# Fitting a nanobody to a VCBS repeat-containing protein

This site on a VCBS repeat-containing protein from Phenylobacterium mixes greasy side chains, exposed strand backbone and charges of both signs. A binder must cover the nonpolar parts while replacing the hydrogen bonds that polar groups lose as water leaves. All structures and binding effects here are computed, not measured, and may be mistaken.

Target sequence: MLAAIVLAGAVAHAPAPVRGDFDHDGKQDVAQIVPSRPGVYQLIIRRGARGRPISIIDTIKQGDLANLFITTEKPGRLQTWCGKGGDDGDGPCLRKSVRLHGDTLAFGTREASEAVVIWTGKKFEVVWISD

Starting nanobody: QVQLQESGGGLVQPGGSLRLSCAASGDPFLINPIGWYRQSPGKQRELVATITSGGDTAHVYSVKGRFTISRENAKNAWYLQMNSLKPEDTGVYYCHALYGLGRRSWGQGTQVTVSS

Predicted structure:
């Protein structure tokens, strides 16, 4: 495993790609961090089905890469940030929980923010669960 | 950093219409979602409508059918079309952006006054 660690260091300071069936079509998808503009990166999902466009999930400044995580979440129900009483504003919480039905991508910064990326049947939607 | 600038507020009679605009500038972050909020005198700021980067919208019940949030990707701008305005819609309207792993920005606000 030491040789693999050395090779992974050349992939920069970003988390490794994460595989899963994120759009629940039975094919493996890949979530990964790619460069966009100098000092700016994107979290993307490359869907396994042919001809699907790349989905851009979030943008990330270079300074955030060291604390960035990407992973998979298990199926179940999660409270959203506003469902836990978090405050994006003074308005009502429009979605208090979200149900995860299969492979679900999660991302955020360690010990700060976390979101899950759910497939709506048509597109990926980012739902924040902590801040 | 993303900076937001609202425009399009003003004085309008009940039953009238206004179109608010929110333009983003600064770092080229994906903004997801954009929200419109309003604050009436003596009240807390409240959510009015949101739109995701994928185009999904949500509106609070009190404005549903009267207000429509929309986006123009080429201009990095978002809009709130407000029809059938009522005196209770009076307030300062703010746009709010979520971006870059949970960062948030607010605009300075634009006054909407619905009065005879």
């Amino acid at each position: 495993m030491l040789a693999a660690i050395v090779l992974a260091g050349a992939v920069a300071h970003a988390p490794a790609p994460v595989r899963g069936d994120f759009d629940h079509d039975g094919k493996q998808d890949v979530a990964q961090i790619v460069p966009s503009r100098p000092g700016v990166y994107q979290l993307i999902i490359r869907r396994g089905a042919r001809g699907r466009p790349i989905s851009i999930i979030d943008t990330i400044k270079q300074g955030d890469l060291a604390n960035l995580f990407i992973t998979t979440e298990k199926p179940g129900r999660l409270q959203t940030w506003c469902g836990k009483g978090g405050d994006d504003g003074d308005g009502p919480c429009l979605r208090k929980s979200v149900r995860l039905h299969g492979d679900t991508l999660a991302f955020g910064t360690r010990e700060a923010s976390e979101a899950v990326v759910i497939w709506t049947g048509k597109k990926f939607e980012v739902v924040w669960i902590s801040d | 950093q993303v900076q937001l600038q609202e425009s399009g507020g003003g004085l309008v009679q009940p039953g009238g219409s206004l179109r608010l605009s929110c333009a983003a500038s600064g770092d080229p972050f994906l903004i997801n979602p954009i929200g419109w909020y309003r604050q009436s005198p003596g009240k807390q700021r409240e959510l009015v409508a949101t739109i995701t980067s994928g185009g999904d919208t949500a509106h609070v019940y009190s404005v549903k059918g009267r207000f429509t949030i929309s986006r123009e990707n080429a201009k990095n701008a978002w809009y709130l079309q407000m029809n059938s305005l009522k005196p209770e819609d009076t307030g300062v309207y703010y746009c709010h952006a979520l971006y870059g792993l949970g960062r948030r920005s607010w605009g300075q606000g634009t006054q909407v006054t619905v009065s005879s």

Numbering runs sequentially along each chain, without an antibody scheme. Each trial is compared with the reference, the best design so far, beginning with this nanobody.

## Around the three binding loops

Trial 1. Binder Gly55, in CDR2, only grazes target Lys123. Does Gly55→Asn weaken binding?

Prediction: No, binding is about the same. The asparagine finds no lasting partner on the target, which probably explains its neutrality. The edit is not carried forward.

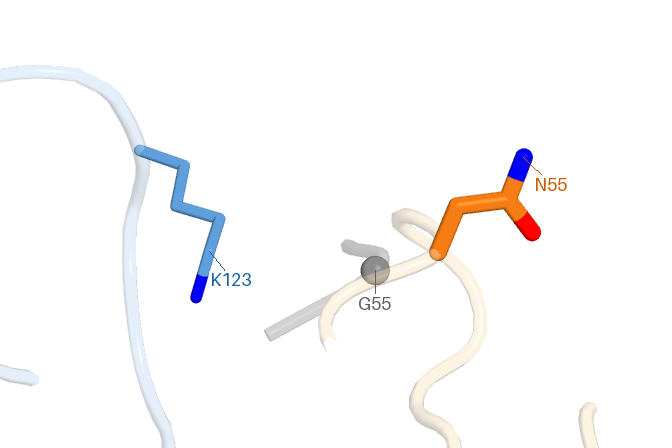
Gly55→Asn beside target Lys123, with the old side chain gray, the new one orange and target residues blue. Only one of the repeated predictions is pictured each time, with dashes for its possible hydrogen bonds; some don't hold up in repeat predictions, and the text doesn't count them.

Trial 2. Binder Leu30, in CDR1, rests against target Ile56 and hydrogen-bonds through its backbone to Thr59. Would dropping Leu30→Thr mean missing a better binder?

Prediction: No, drop it; binding declines. The variant cannot be placed reliably on the target. A shorter, more polar threonine probably covers Ile56 less well.

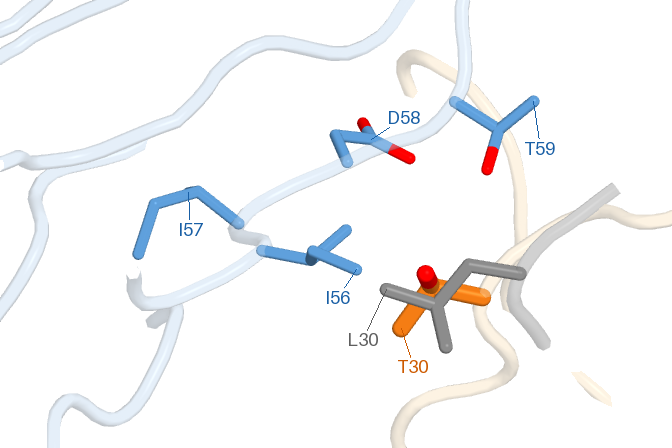
Leu30→Thr with target Ile56, Ile57, Asp58 and Thr59.

Trial 3. Binder Arg104, in CDR3, lies against target Asp88 and forms salt bridges with it and Asp131. What is the expected effect of Arg104→Ala?

Prediction: It should diminish binding, so arginine stays. No dependable complex emerges, plausibly because alanine has neither the reach nor the charge to engage those carboxylates.

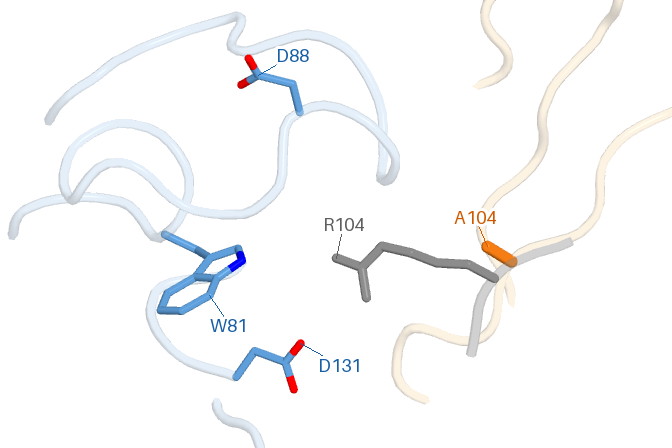
Arg104→Ala with target Trp81, Asp88 and Asp131.

Trial 4. Binder Gly102, in CDR3, just brushes target Trp128. Gly102→Ser: keep or toss?

Prediction: Toss; binding worsens, and the variant's position is uncertain. So faint a contact does not explain the loss, though the loop may need glycine's backbone freedom.

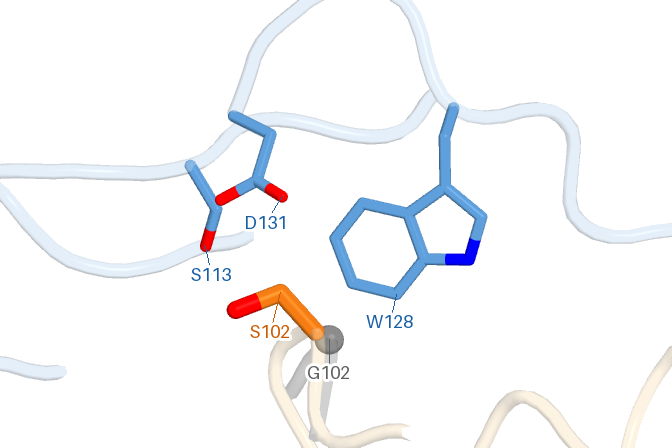
Gly102→Ser with target Ser113, Trp128 and Asp131.

## The CDR2 face and the CDR3 contacts

Trial 5. In CDR2, binder Thr52 has no stable target contact. Binder Asp56 packs and forms a salt bridge with target Lys123, but sits near the like-charged Glu125. Would you expect Thr52→Tyr/Asp56→Thr to destabilise the complex?

Prediction: No, the complex is likely stabilised, and this becomes the reference. Tyr52 packs against target Arg95 and Glu125. Thr56 touches Arg95 and hydrogen-bonds to Glu125 through both backbone and side chain. Added packing and relieved repulsion could each help; the trial cannot separate them.

Elsewhere, binder Asn32 and Ser53 gain hydrogen bonds to the target Val126 backbone, and Leu30 gains contact with target Asp58. Backbone bonds are lost from binder Leu30 to target Thr59, and from binder Gly100 and Leu101 to Asp58.

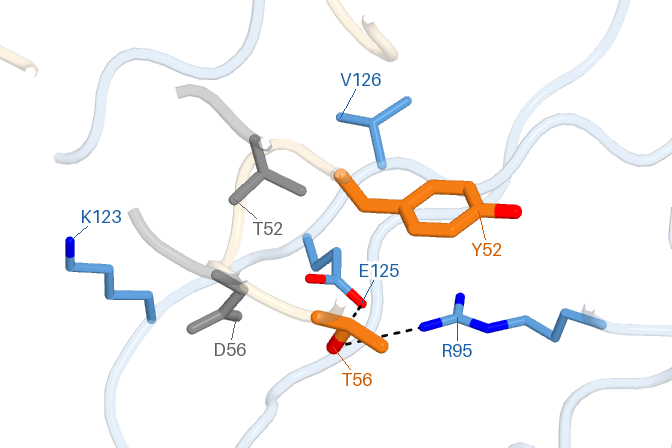
Thr52→Tyr/Asp56→Thr with target Arg95, Lys123, Glu125 and Val126.

Trial 6. Binder Leu101, in CDR3, nestles against target Asp64, Leu68, Phe107 and Thr109. Is Leu101→Gly likely to gain or lose affinity?

Prediction: It is likely to lose a great deal, and is discarded. No trustworthy binding arrangement is found. Removing the side chain presumably leaves a largely hydrophobic patch unfilled.

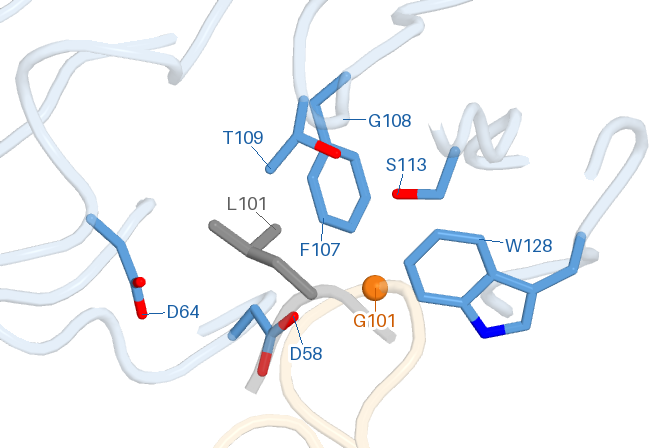
Leu101→Gly, overlaid on the reference pose, with target Asp58, Asp64, Phe107, Gly108, Thr109, Ser113 and Trp128.

Trial 7. Binder Ala58, in CDR2, touches target Leu94, while binder Arg103, in CDR3, forms a salt bridge with target Asp64. Does Ala58→Ile/Arg103→His make a weaker binder?

Prediction: Yes, weaker, so the reference stands. The new contacts are uncertain. A mostly neutral histidine may forfeit the salt bridge, or isoleucine may crowd Leu94; neither edit is tested alone.

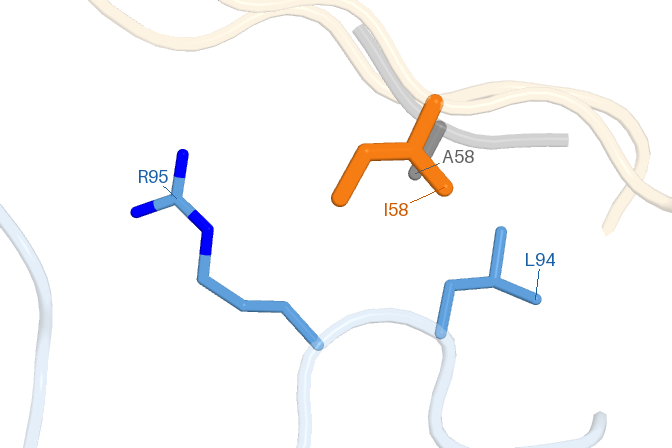
Ala58→Ile with target Leu94 and Arg95.

Trial 8. Binder Gly54 makes a backbone hydrogen bond to target Glu125, and binder Thr56 bonds to the same glutamate while touching Arg95. Would leaving out Gly54→Lys/Thr56→His cost us a better binder?

Prediction: No, leave it out; binding falls sharply. The variant has no convincing placement. Either larger side chain might disturb the CDR2 turn around Glu125.

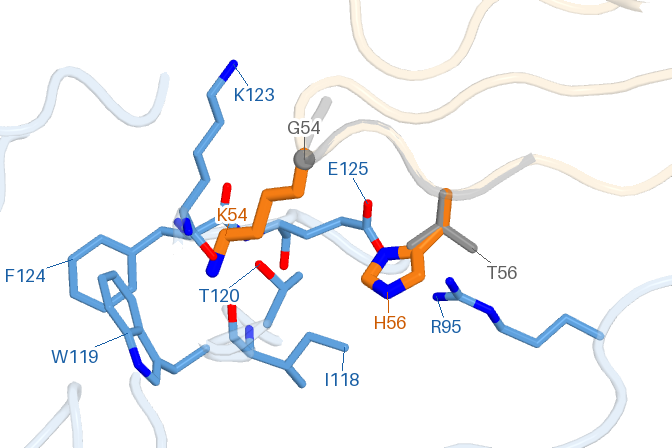
Gly54→Lys/Thr56→His, overlaid on the reference pose, with target Arg95, Ile118, Trp119, Thr120, Lys123, Phe124 and Glu125.

Trial 9. Binder Thr56 still meets target Arg95 and hydrogen-bonds to Glu125. In short, what should Thr56→Ile do to binding?

Prediction: It is expected to diminish binding, and threonine stays. The complex is too uncertain to read. Isoleucine keeps threonine's branching but is larger and lacks the hydroxyl, suggesting that a small hydrogen-bond donor suits this spot.

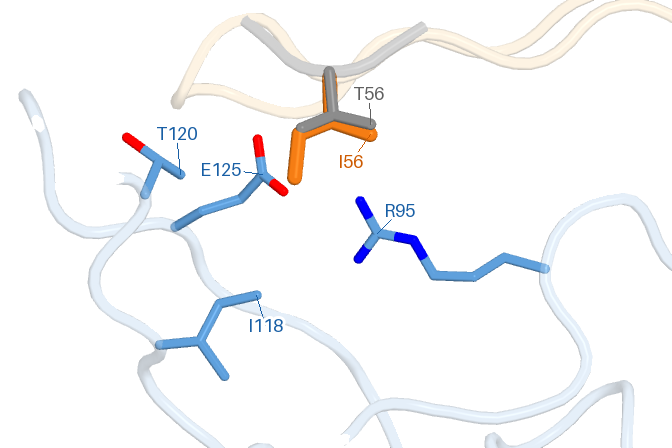
Thr56→Ile, overlaid on the reference pose, with target Arg95, Ile118, Thr120 and Glu125.

Trial 10. In CDR2, binder Thr50 scarcely reaches target Leu94, and binder Gly54 bonds to target Glu125. Keep or toss Thr50→Tyr/Gly54→Asn?

Prediction: Toss; binding worsens. Tyr50 packs on Leu94, while Asn54 packs and bonds with target Lys123 and bonds to the Phe124 backbone. Binder Leu30 regains its backbone bond to target Thr59, and Leu101 those to Asp58 and Ser113.

However, binder positions 54 and 55 lose their bonds to Glu125, and Asn32 and Ser53 theirs to Val126. The new contacts apparently do not repay the loosened hold on this strand, though either edit could be responsible.

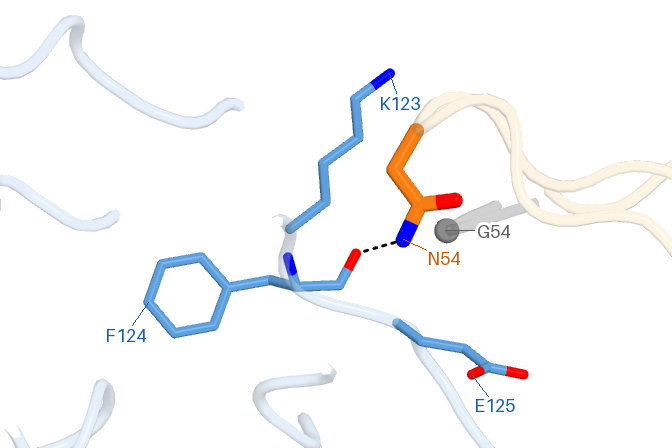
Gly54→Asn with target Lys123, Phe124 and Glu125.

## CDR1 and the other loop contacts

Trial 11. Binder Asn32, in CDR1, hydrogen-bonds to the target Val126 backbone and, through its own backbone, to Trp128. Would Asn32→His destabilise the complex?

Prediction: No, the complex is likely much more stable, and this is the new reference. His32 keeps the Trp128 bond, now packs against Val126, and hydrogen-bonds to target Asp58 and the Ile57 backbone. Its flat, polar ring seems well suited to bridging these two stretches of strand.

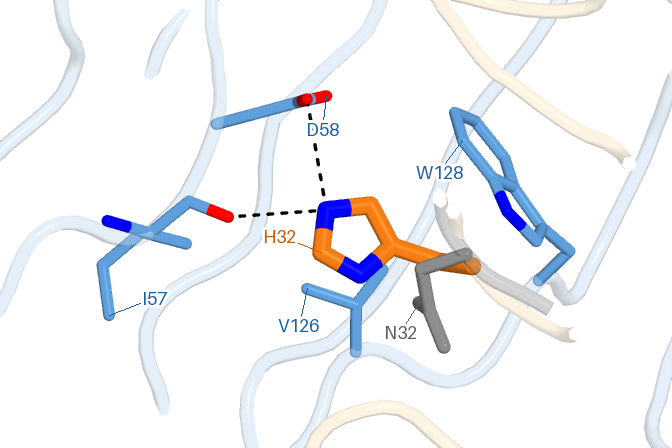
Asn32→His with target Ile57, Asp58, Val126 and Trp128.

Trial 12. Binder Gly55 now has a backbone bond to target Glu125, and binder Leu101 contacts target Ile60, Asp64, Leu68, Phe107 and Thr109. Should Gly55→Pro/Leu101→Val gain or lose affinity?

Prediction: A large loss is likely, and the pair is set aside. No reliable complex is modelled. Proline lacks a backbone NH to donate and valine has less reach than leucine, so either could be the cause.

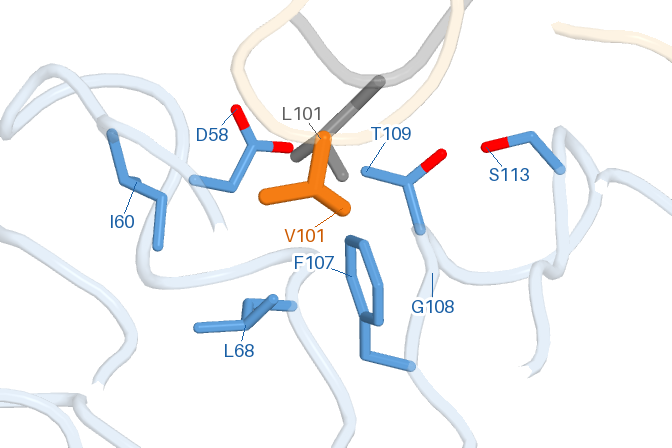
Leu101→Val with target Asp58, Ile60, Leu68, Phe107, Gly108, Thr109 and Ser113.

Trial 13. Binder Thr56 hydrogen-bonds to target Glu125, and binder Leu101 occupies that same patch around target Phe107. Does Thr56→Arg/Leu101→Tyr weaken binding?

Prediction: Yes, greatly; the reference is unchanged. Where the variant sits is unclear. Tyrosine may overfill the patch, or arginine may be too long and too near target Arg95.

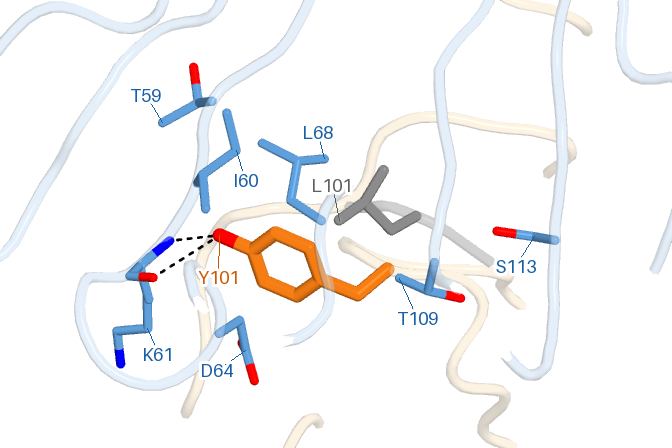
Leu101→Tyr with target Thr59, Ile60, Lys61, Asp64, Leu68, Thr109 and Ser113.

Trial 14. Binder Tyr52 lies against target Arg95 and Glu125. Would dropping Tyr52→Glu mean missing a better binder?

Prediction: No, drop it; binding declines steeply. Glu52 still touches Glu125 but no longer Arg95, and binder Gly55 loses its bond to Glu125. Trading a broad ring for a negative charge beside another carboxylate probably explains the loss.

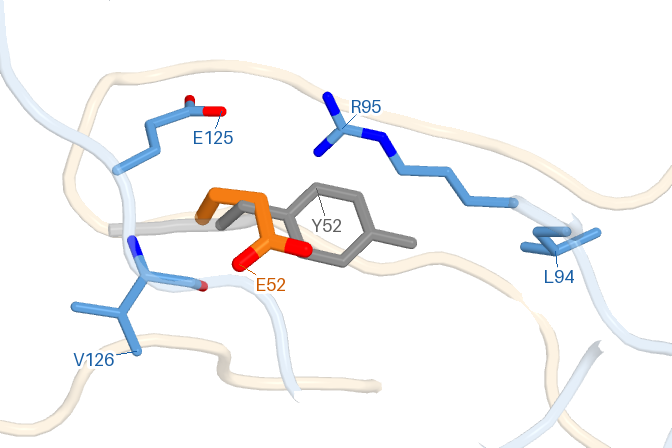
Tyr52→Glu with target Leu94, Arg95, Glu125 and Val126.

Trial 15. Binder Pro28, in CDR1, has a backbone hydrogen bond to target Thr59, and binder Ala58 touches target Leu94. What effect is expected from Pro28→Asp/Ala58→Thr?

Prediction: It should enhance binding, and both edits are kept. Asp28 retains the Thr59 bond and adds salt bridges to target Arg37 and Lys61, while Thr58 still meets Leu94. Binder Thr56 regains contact with target Arg95, and binder Phe29 loses its packing on Thr59. The charge pairing is a plausible reason, but neither edit is isolated.

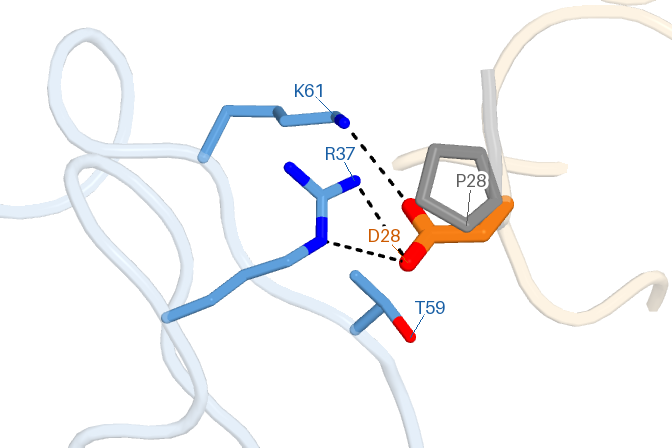
Pro28→Asp with target Arg37, Thr59 and Lys61.

## The whole interface

The best design overall carries Pro28→Asp/Asn32→His/Thr52→Tyr/Asp56→Thr/Ala58→Thr. It has a confidently modelled interface and is predicted to bind far better than the starting nanobody.

Final sequence: QVQLQESGGGLVQPGGSLRLSCAASGDDFLIHPIGWYRQSPGKQRELVATIYSGGTTTHVYSVKGRFTISRENAKNAWYLQMNSLKPEDTGVYYCHALYGLGRRSWGQGTQVTVSS

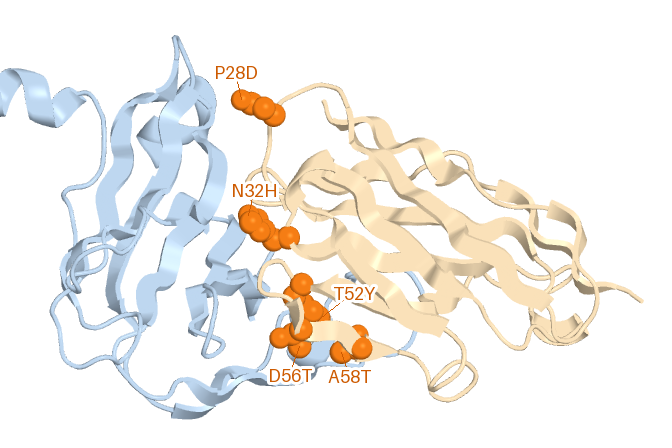
The final complex, with the target pale blue, the binder pale orange and side chains that differ from the start as orange spheres.

In CDR1, the predictions favor a histidine at binder position 32, linking target Ile57 and Asp58 to Val126 and Trp128, and a leucine at 30 against target Ile56. An aspartate at 28 appears to suit target Arg37 and Lys61, although it arrives together with Thr58.

In CDR2, they favor a tyrosine at binder position 52 over target Arg95 and Glu125, and a small hydroxyl side chain at 56. Glycines at 54 and 55 complete the hydrogen bonding to Glu125. In CDR3, they favor leucine at binder position 101 for the patch around target Phe107, glycine at 102, and arginine at 104 for target Asp88 and Asp131. Binder Arg103 pairs with target Asp64, with support only from a double edit.

The predictions argue against negative charge beside target Glu125, shortening binder Leu30, and stripping the side chain from Leu101 or Arg104. Larger residues at binder positions 54 and 56, proline at 55, and valine or tyrosine at 101 also look unfavorable, though most of that evidence comes from paired edits.